# A nanobody interface on a thioredoxin

A histidine on a helix of the target, a thiol reductase thioredoxin from Alcaligenaceae, lay among the hydrogen-bonding side chains of the starting nanobody. Beside this polar spot ran a largely hydrophobic surface formed by the same helix, a strand and a loop.

Target sequence: MSVYFPNSPTLAKALETPDLLVVLCFCAAWCDACKAYQTKFESLAQQHPQACLIWVDIEDYPELLGDEDVENFPTLGMVQNGEIRFMGPLLPHIEHLNRLIQTMQVAGQSQKSGLPEDLLAQLQNLSLQS

Starting nanobody sequence: EVKLVESGGGLVQPGGSLRLSCAASGGTVSGKEVGWYRQTPGKQRDLVADILGQGVTLYGDSVKGRFTISRDNTKNTVYLQMNSLKPEDTAVYYCARPKGYDDGLSVDDLVYWGQGTQVTVSS

Predicted complex (target, then binder):
């Protein structure tokens, strides 16, 4: 898949896929590392057609963080089947994310996080309103 | 300011083992990503192993099955256990942890790096 944004009009349809691994990259426009990482994140999305990679500018969509206190960029959230599979910062090497996605497609663990309980509903709503 | 100090490198014969330590001060490794990288002269740093804040471990293809990354929160230290060492494992090994609030321009500016520890695998 190509990279999505929270207001991508095709995102709501993509989120209907059963068992979809949703990968959110939380970043900010003032973060120079995020600018460099975004290009690599977009390329990685094409390599994982069974995952949904979403680029989230936290200044545009602060509500998508819920109660999370993000200390580092990039910070990744991964959601599958209504469960938070991963939430935390990742060293800004795209190979780390590539391997993490592969790991999450095999392992079935959940983690506590401050991400909104209705995160997927918020994303669907933003997509339909665009 | 977080400081990372690597130790445990040295000269070892092929097939041998070493354990590297990455001790942190000025900040914690608990709940934080810490990675091990290695570099040979004239080459870029390569991912060796990574332990995420939640305990998930990631490995480079050339070390998978031979190296194990772990964390001891009581000692504020991350370890790299290196077994079945090969001459191609010869490198300077660095540990790295992400910085807070990024204002750097490159990947190297996004992380705290240690000074490195030399591992040499030779007969």
């Amino acid at each position: 898949m190509s990279v999505y944004f929270p207001n991508s009009p095709t995102l709501a349809k993509a989120l209907e896929t059963p068992d979809l691994l949703v990968v959110l990259c939380f970043c900010a426009a003032w973060c120079d590392a995020c600018k460099a990482y975004q290009t690599k994140f977009e390329s990685l999305a094409q390599q994982h057609p069974q995952a949904c990679l979403i680029w989230v500018d936290i200044e545009d969509y602060p509500e998508l963080l819920g109660d999370e206190d993000v200390e580092n960029f990039p910070t990744l959230g991964m959601v599958q089947n209504g469960e938070i599979r991963f939430m935390g910062p990742l060293l800004p090497h795209i190979e780390h994310l590539n391997r993490l996605i592969q790991t999450m497609q095999v392992a079935g663990q959940s983690q506590k996080s401050g991400l909104p309980e209705d995160l997927l509903a918020q994303l669907q709503n933003l997509s339909l309103q665009s | 300011e977080v400081k990372l100090v690597e130790s445990g490198g040295g000269l070892v014969q092929p097939g041998g083992s070493l354990r590297l330590s990455c001790a942190a001060s000025g900040g914690t490794v608990s709940g934080k990503e810490v990675g091990w990288y290695r570099q040979t002269p004239g080459k870029q740093r390569d991912l060796v192993a990574d332990i995420l804040g939640q305990g998930v471990t990631l490995y480079g293809d050339s070390v998978k099955g031979r190296f194990t990354i772990s964390r001891d929160n009581t000692k504020n230290t991350v370890y790299l256990q290196m077994n079945s060492l090969k001459p191609e494992d010869t490198a300077v090994y660095y540990c790295a942890r992400p910085k807070g609030y990024d204002d750097g321009l490159s990947v190297d500016d996004l992380v705290y790096w240690g000074q490195g520890t030399q591992v040499t695998v030779s007969s």

Residues are numbered sequentially along each chain, not by an antibody scheme. All structures and binding outcomes described here were computed, not measured.

In the starting complex, binder residues E33, Y37 and D50 formed hydrogen bonds to that histidine, H96. The binder's second complementarity-determining region (CDR2) covered target F86, L90, L100 and M104, while framework residue D61 made a salt bridge with target R99. CDR3 lay along target L91, P92 and H93 and reached target D32 and A33.

## The CDR3 rim near target N72

In trial 1, according to the structural model, G100N left binding to the target essentially unaffected. The binder's glycine had only grazed target N72, and asparagine did no more than brush target E71 and N72. Its amide could donate and accept hydrogen bonds, but apparently found no firm partner. The mutation was not kept.

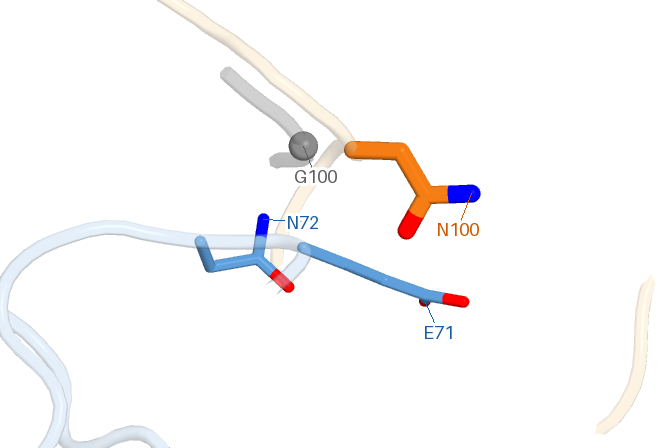
Binder mutation G100N, with the old residue in gray, the new side chain in orange and target E71 and N72 in blue. The close-ups each come from a single predicted structure, whose polar contacts are dashed; some don't hold up in repeat predictions, and the text doesn't count them.

Introduced into the starting binder in trial 2, G100Q gave a predicted affinity that was roughly conserved. Glutamine, a methylene longer than asparagine, reached far enough to rest against target E71. Contact between flexible polar side chains may gain little over contact with water, which could account for the result. The starting design remained the best design so far.

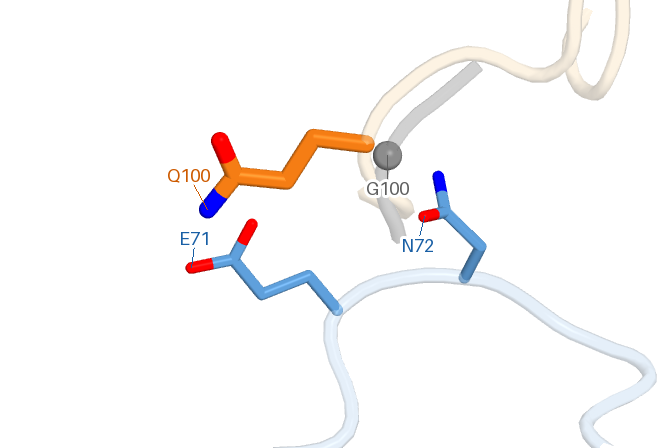
Binder mutation G100Q beside target E71 and N72.

## The helix face and the neighboring loop

Applied to the starting design in trial 3, L58K was predicted to disfavor binding strongly. Binder L58, in CDR2, had lain against H96, R99 and L100 of the target helix, but the lysine variant could not be placed reliably. A plausible cause was the arrival of a positive charge on a partly hydrophobic patch next to an arginine. Leucine was retained.

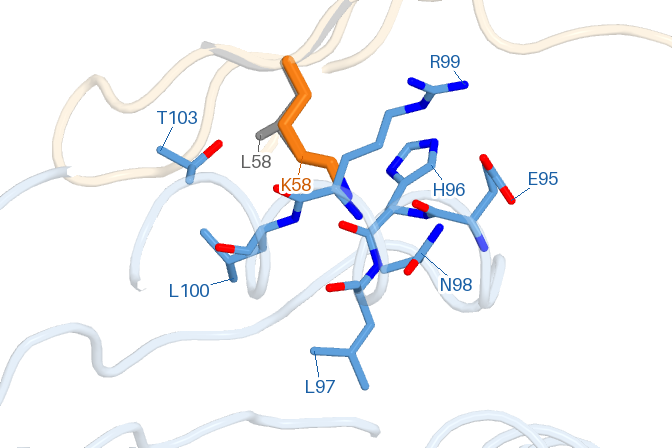
Binder mutation L58K, laid onto the earlier design's pose, with target residues including H96, R99 and L100.

In trial 4, P98Y probably left the binder holding the target more tightly, as judged by the prediction. Proline at this CDR3 position had contacted target L91, and tyrosine kept that contact while extending to target N72. Elsewhere, binder V56 gained contact with target F86, and binder E33 lost contact with target L90. The aromatic ring may have covered surface that proline was too compact to reach. P98Y was carried forward.

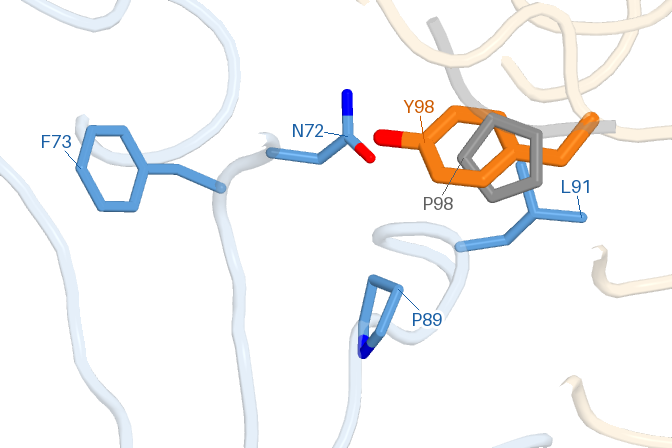
Binder mutation P98Y among target N72, F73, P89 and L91.

L58W, when placed in the P98Y design in trial 5, shifted predicted binding very unfavorably. Where leucine had fitted against target H96, R99 and L100, tryptophan yielded no dependable arrangement of the complex. Hydrophobic character alone seemed insufficient here, perhaps because the rigid indole was too large for the space against the helix. The mutation was discarded.

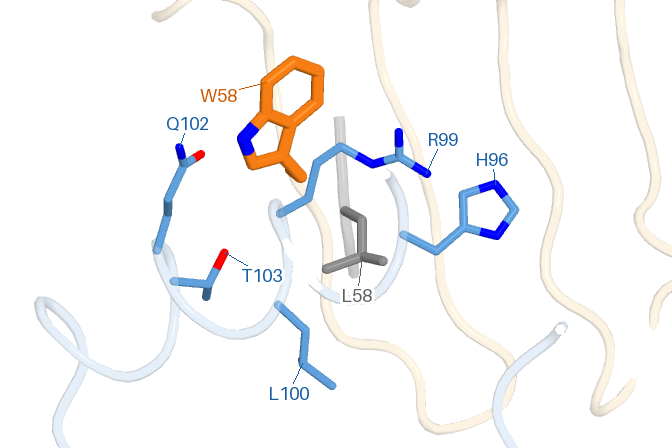
Binder mutation L58W with target H96, R99, L100, Q102 and T103.

## Polar contacts with the target backbone

In trial 6 the binder was altered by Q54L, and its modelled grip on the target was greatly loosened. Binder Q54, in CDR2, had rested on target F86 and Q111 and hydrogen-bonded to the backbone of target M87. The leucine variant had no trustworthy bound structure. Although similar in size, leucine lacks an amide and would presumably have left that backbone group without its partner. Glutamine stayed.

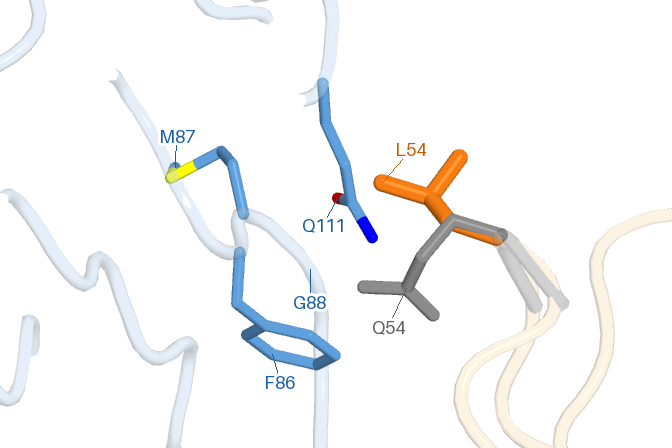
Binder mutation Q54L, superimposed on the earlier design's pose, with target F86, M87, G88 and Q111.

According to the structural model, E33K in trial 7 sharply decreased binding. Binder E33, in CDR1, had lain against target L91 and hydrogen-bonded both to its backbone and to target H96. With lysine, the position of the binder became uncertain. Replacing a negatively charged acceptor with a longer, positively charged donor probably spoiled these bonds, and the mutation was dropped.

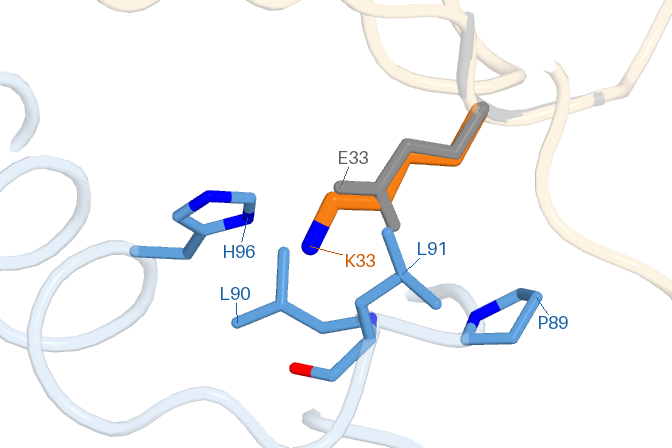
Binder mutation E33K, overlaid on the earlier design's pose, with target P89, L90, L91 and H96.

## CDR2 on the helix and CDR3 on the loops

Introduced into the P98Y design in trial 8, L58I gave an improved predicted affinity. Isoleucine met the same target residues as leucine, H96, R99 and L100, while binder Y101 gained contact with target A33. The local contacts therefore did not explain the gain, although branching nearer the backbone may have given a better fit at the same volume. The best design so far now carried L58I/P98Y.

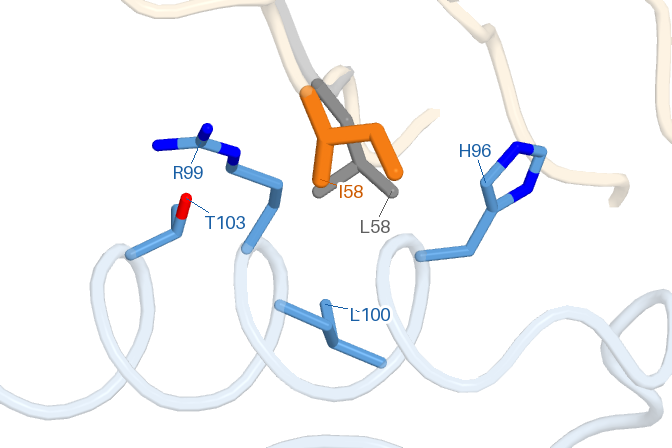
Binder mutation L58I against target H96, R99, L100 and T103.

Applied to that design in trial 9, Y98Q disfavored binding in the model. By this stage binder Y98 lay on target L91 and hydrogen-bonded to the backbone of target F73, and glutamine preserved only the L91 contact. Binder Y101 also lost its contacts with target C31 and A33 and its backbone hydrogen bond to target N72. This suggested that the ring at position 98 helped to position the adjoining part of CDR3. Tyrosine was kept.

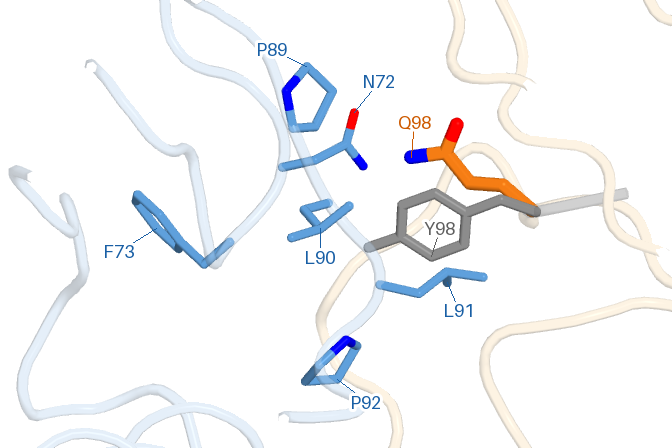
Binder mutation Y98Q with target N72, F73 and P89 through P92.

In trial 10, Y101W was expected to leave the binder holding the target less tightly. Tryptophan kept the tyrosine's contact with target C31 and its backbone hydrogen bond to target N72, but left target A33 and spread over target E71, N72 and F73. Meanwhile, binder V107 exchanged target H93 for A33. The larger ring may have won its new contacts at the expense of the loop's overall fit, and it was not adopted.

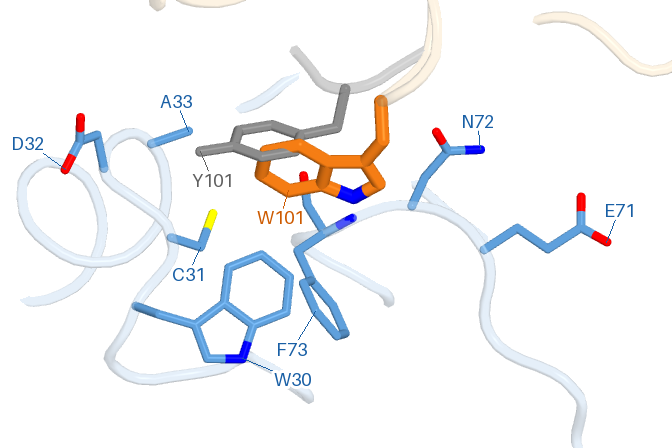
Binder mutation Y101W with target W30 through A33 and E71 through F73.

V111L, when placed in the best design so far in trial 11, favorably shifted computed binding. Both valine and leucine touched target L91, but after the mutation binder Y98 also lay against target L90 and P92. The longer aliphatic side chain may have filled out the hydrophobic cluster and seated the tyrosine more closely on the target loop. L58I/P98Y/V111L became the best design so far.

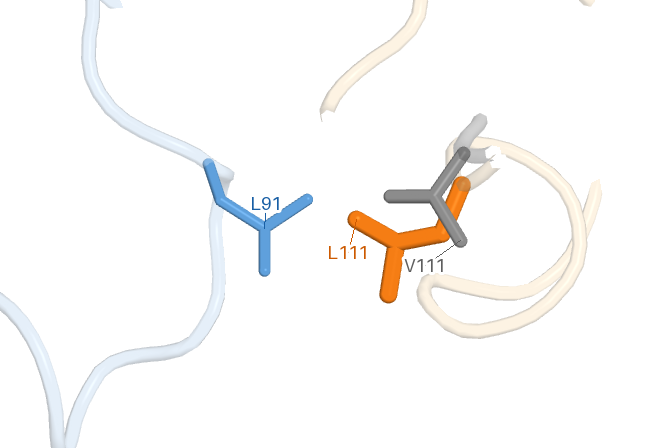
Binder mutation V111L next to target L91.

In trial 12 the binder was altered by D103G, and its predicted grip stayed much as it was. Neither aspartate nor glycine made lasting contact with the target, which may explain why removing the charge mattered so little. Binder Y101 gained a hydrogen bond to the backbone of target A33 without evident benefit. The mutation was not carried forward.

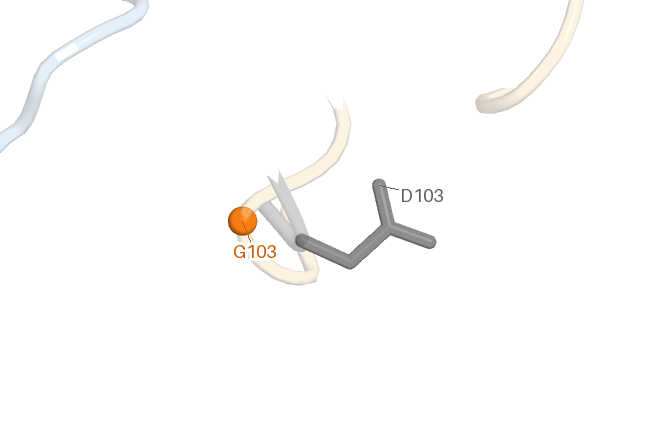
Binder mutation D103G, with no target residue near enough to be drawn.

According to the structural model, D102S in trial 13 left binding about the same. Binder D102 had rested against target C31, whereas serine hydrogen-bonded to the backbone of target F73. At the same time, the backbone of binder Y101 lost its bond to target N72. The gain and the losses may have offset each other, and aspartate was retained.

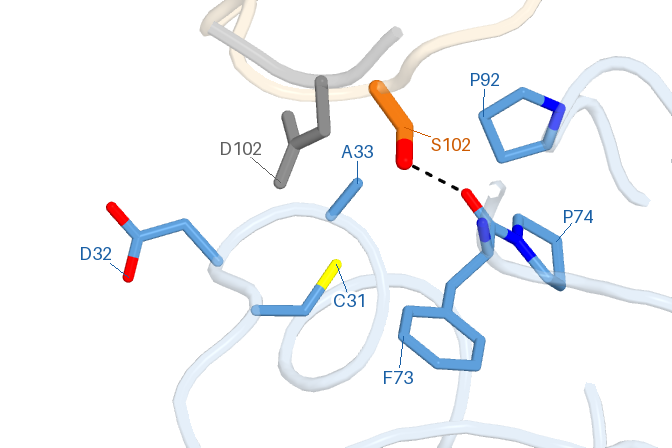
Binder mutation D102S with target C31, D32, A33, F73, P74 and P92.

## Around target H96 and L91

Introduced into the binder in trial 14, I58V gave a compromised predicted affinity. Valine still touched target R99 and L100 but no longer reached target H96, and binder Y101 lost its backbone hydrogen bond to target N72. Because valine shares isoleucine's branching at the beta carbon, that feature alone seemed insufficient. The additional carbon was probably needed to reach the histidine. Isoleucine stayed.

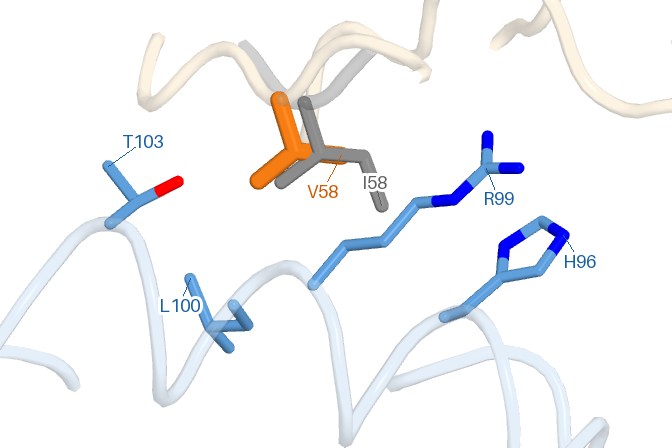
Binder mutation I58V against target H96, R99, L100 and T103.

Applied to the best design so far in trial 15, E33V strongly disfavored modelled binding. Glutamate's hydrogen bonds to target H96 and the L91 backbone disappeared, and valine merely skimmed target P89. Binder I58 also lost contact with target H96, as did binder V107 with target L91. Together with E33K, this suggested that the position required a hydrogen-bond acceptor with sufficient reach, since even an uncharged replacement was costly. Glutamate was kept.

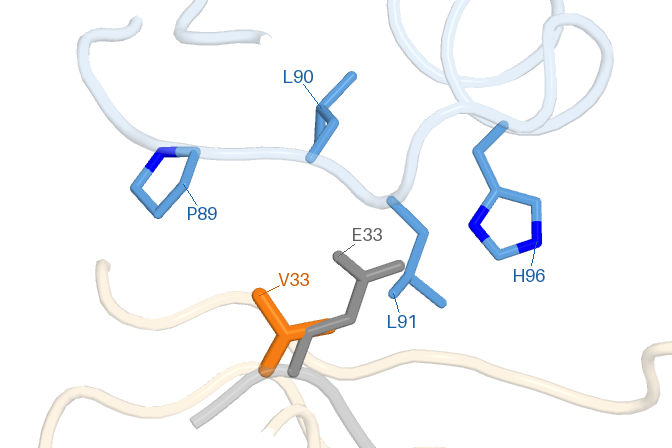
Binder mutation E33V with target P89, L90, L91 and H96.

In trial 16, Y59F was predicted to leave the binder holding the target about as tightly as before. Tyrosine and phenylalanine each made only glancing contact with target R99. The hydrogen bond that binder Y59 had made to that arginine in the starting complex came from its backbone, so the hydroxyl appeared to have little role at the interface. The mutation was not adopted.

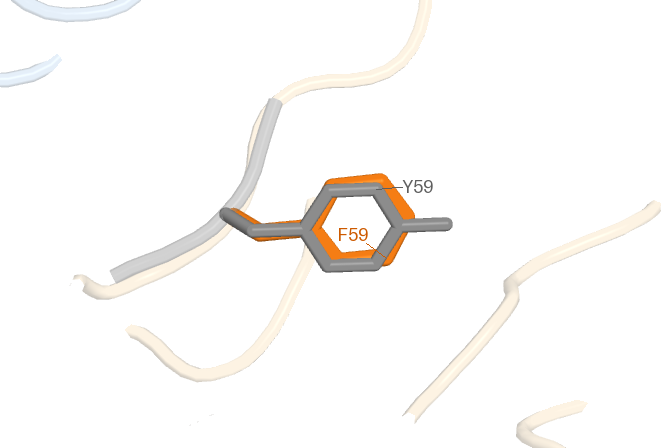
Binder mutation Y59F, with no target residue within drawing range.

Y98A, when placed in the best design so far in trial 17, shifted predicted binding very unfavorably. Tyrosine had covered target L90, L91 and P92, whereas alanine touched only L91. Binder Y37 lost its hydrogen bond to target H96, and binder V107 lost contact with target L91. New contacts from binder Y101 to target N72, P89 and L90 did not make up the difference. As with proline and glutamine, the smaller residue apparently could not replace the broad surface of the ring, and tyrosine was retained.

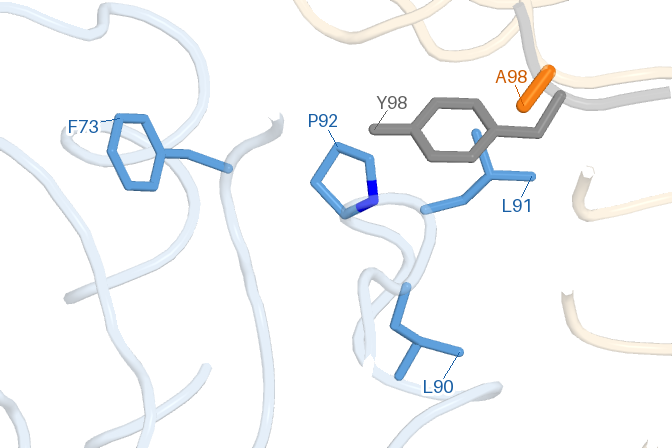
Binder mutation Y98A with target F73, L90, L91 and P92.

## The interface as a whole

The best design overall carried L58I/P98Y/V111L. It was predicted to bind far better than the starting nanobody, and its interface was modelled with confidence.

Final nanobody sequence: EVKLVESGGGLVQPGGSLRLSCAASGGTVSGKEVGWYRQTPGKQRDLVADILGQGVTIYGDSVKGRFTISRDNTKNTVYLQMNSLKPEDTAVYYCARYKGYDDGLSVDDLLYWGQGTQVTVSS

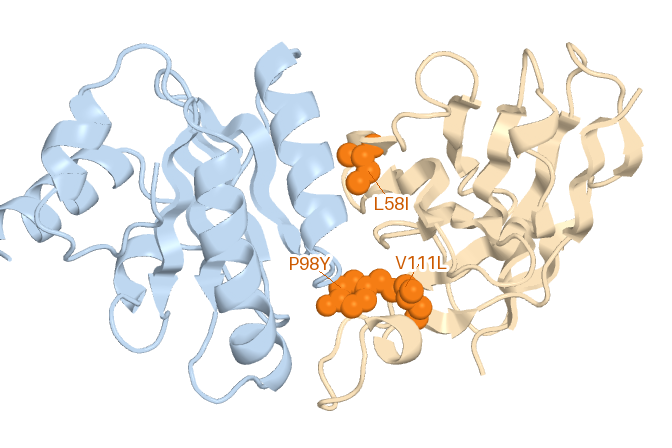
The whole final complex, with the target in pale blue, the binder in pale orange and the side chains that differ from the start as orange spheres.

The predictions favored a binder that combined specific hydrogen bonds with closely fitted hydrophobic side chains. On the polar side, they favored glutamate at binder position 33, linking target H96 to the L91 backbone, and glutamine at 54, bonded to the backbone of target M87. Binder Y37 and D50 also bonded to target H96, and binder D61 paired with target R99, although these positions were not varied.

For packing, the predictions preferred isoleucine at binder position 58 against the target helix, tyrosine at 98 across target L90 through P92, and leucine at 111 beside target L91. Tyrosine suited binder position 101 better than tryptophan, while the mutations tried at 59, 100, 102 and 103 made little difference. The changes to avoid, by the same predictions, were replacing the binder's hydrogen-bonding side chains at 33 or 54, putting a positive, bulky or shortened side chain at 58, and removing the aromatic ring at 98.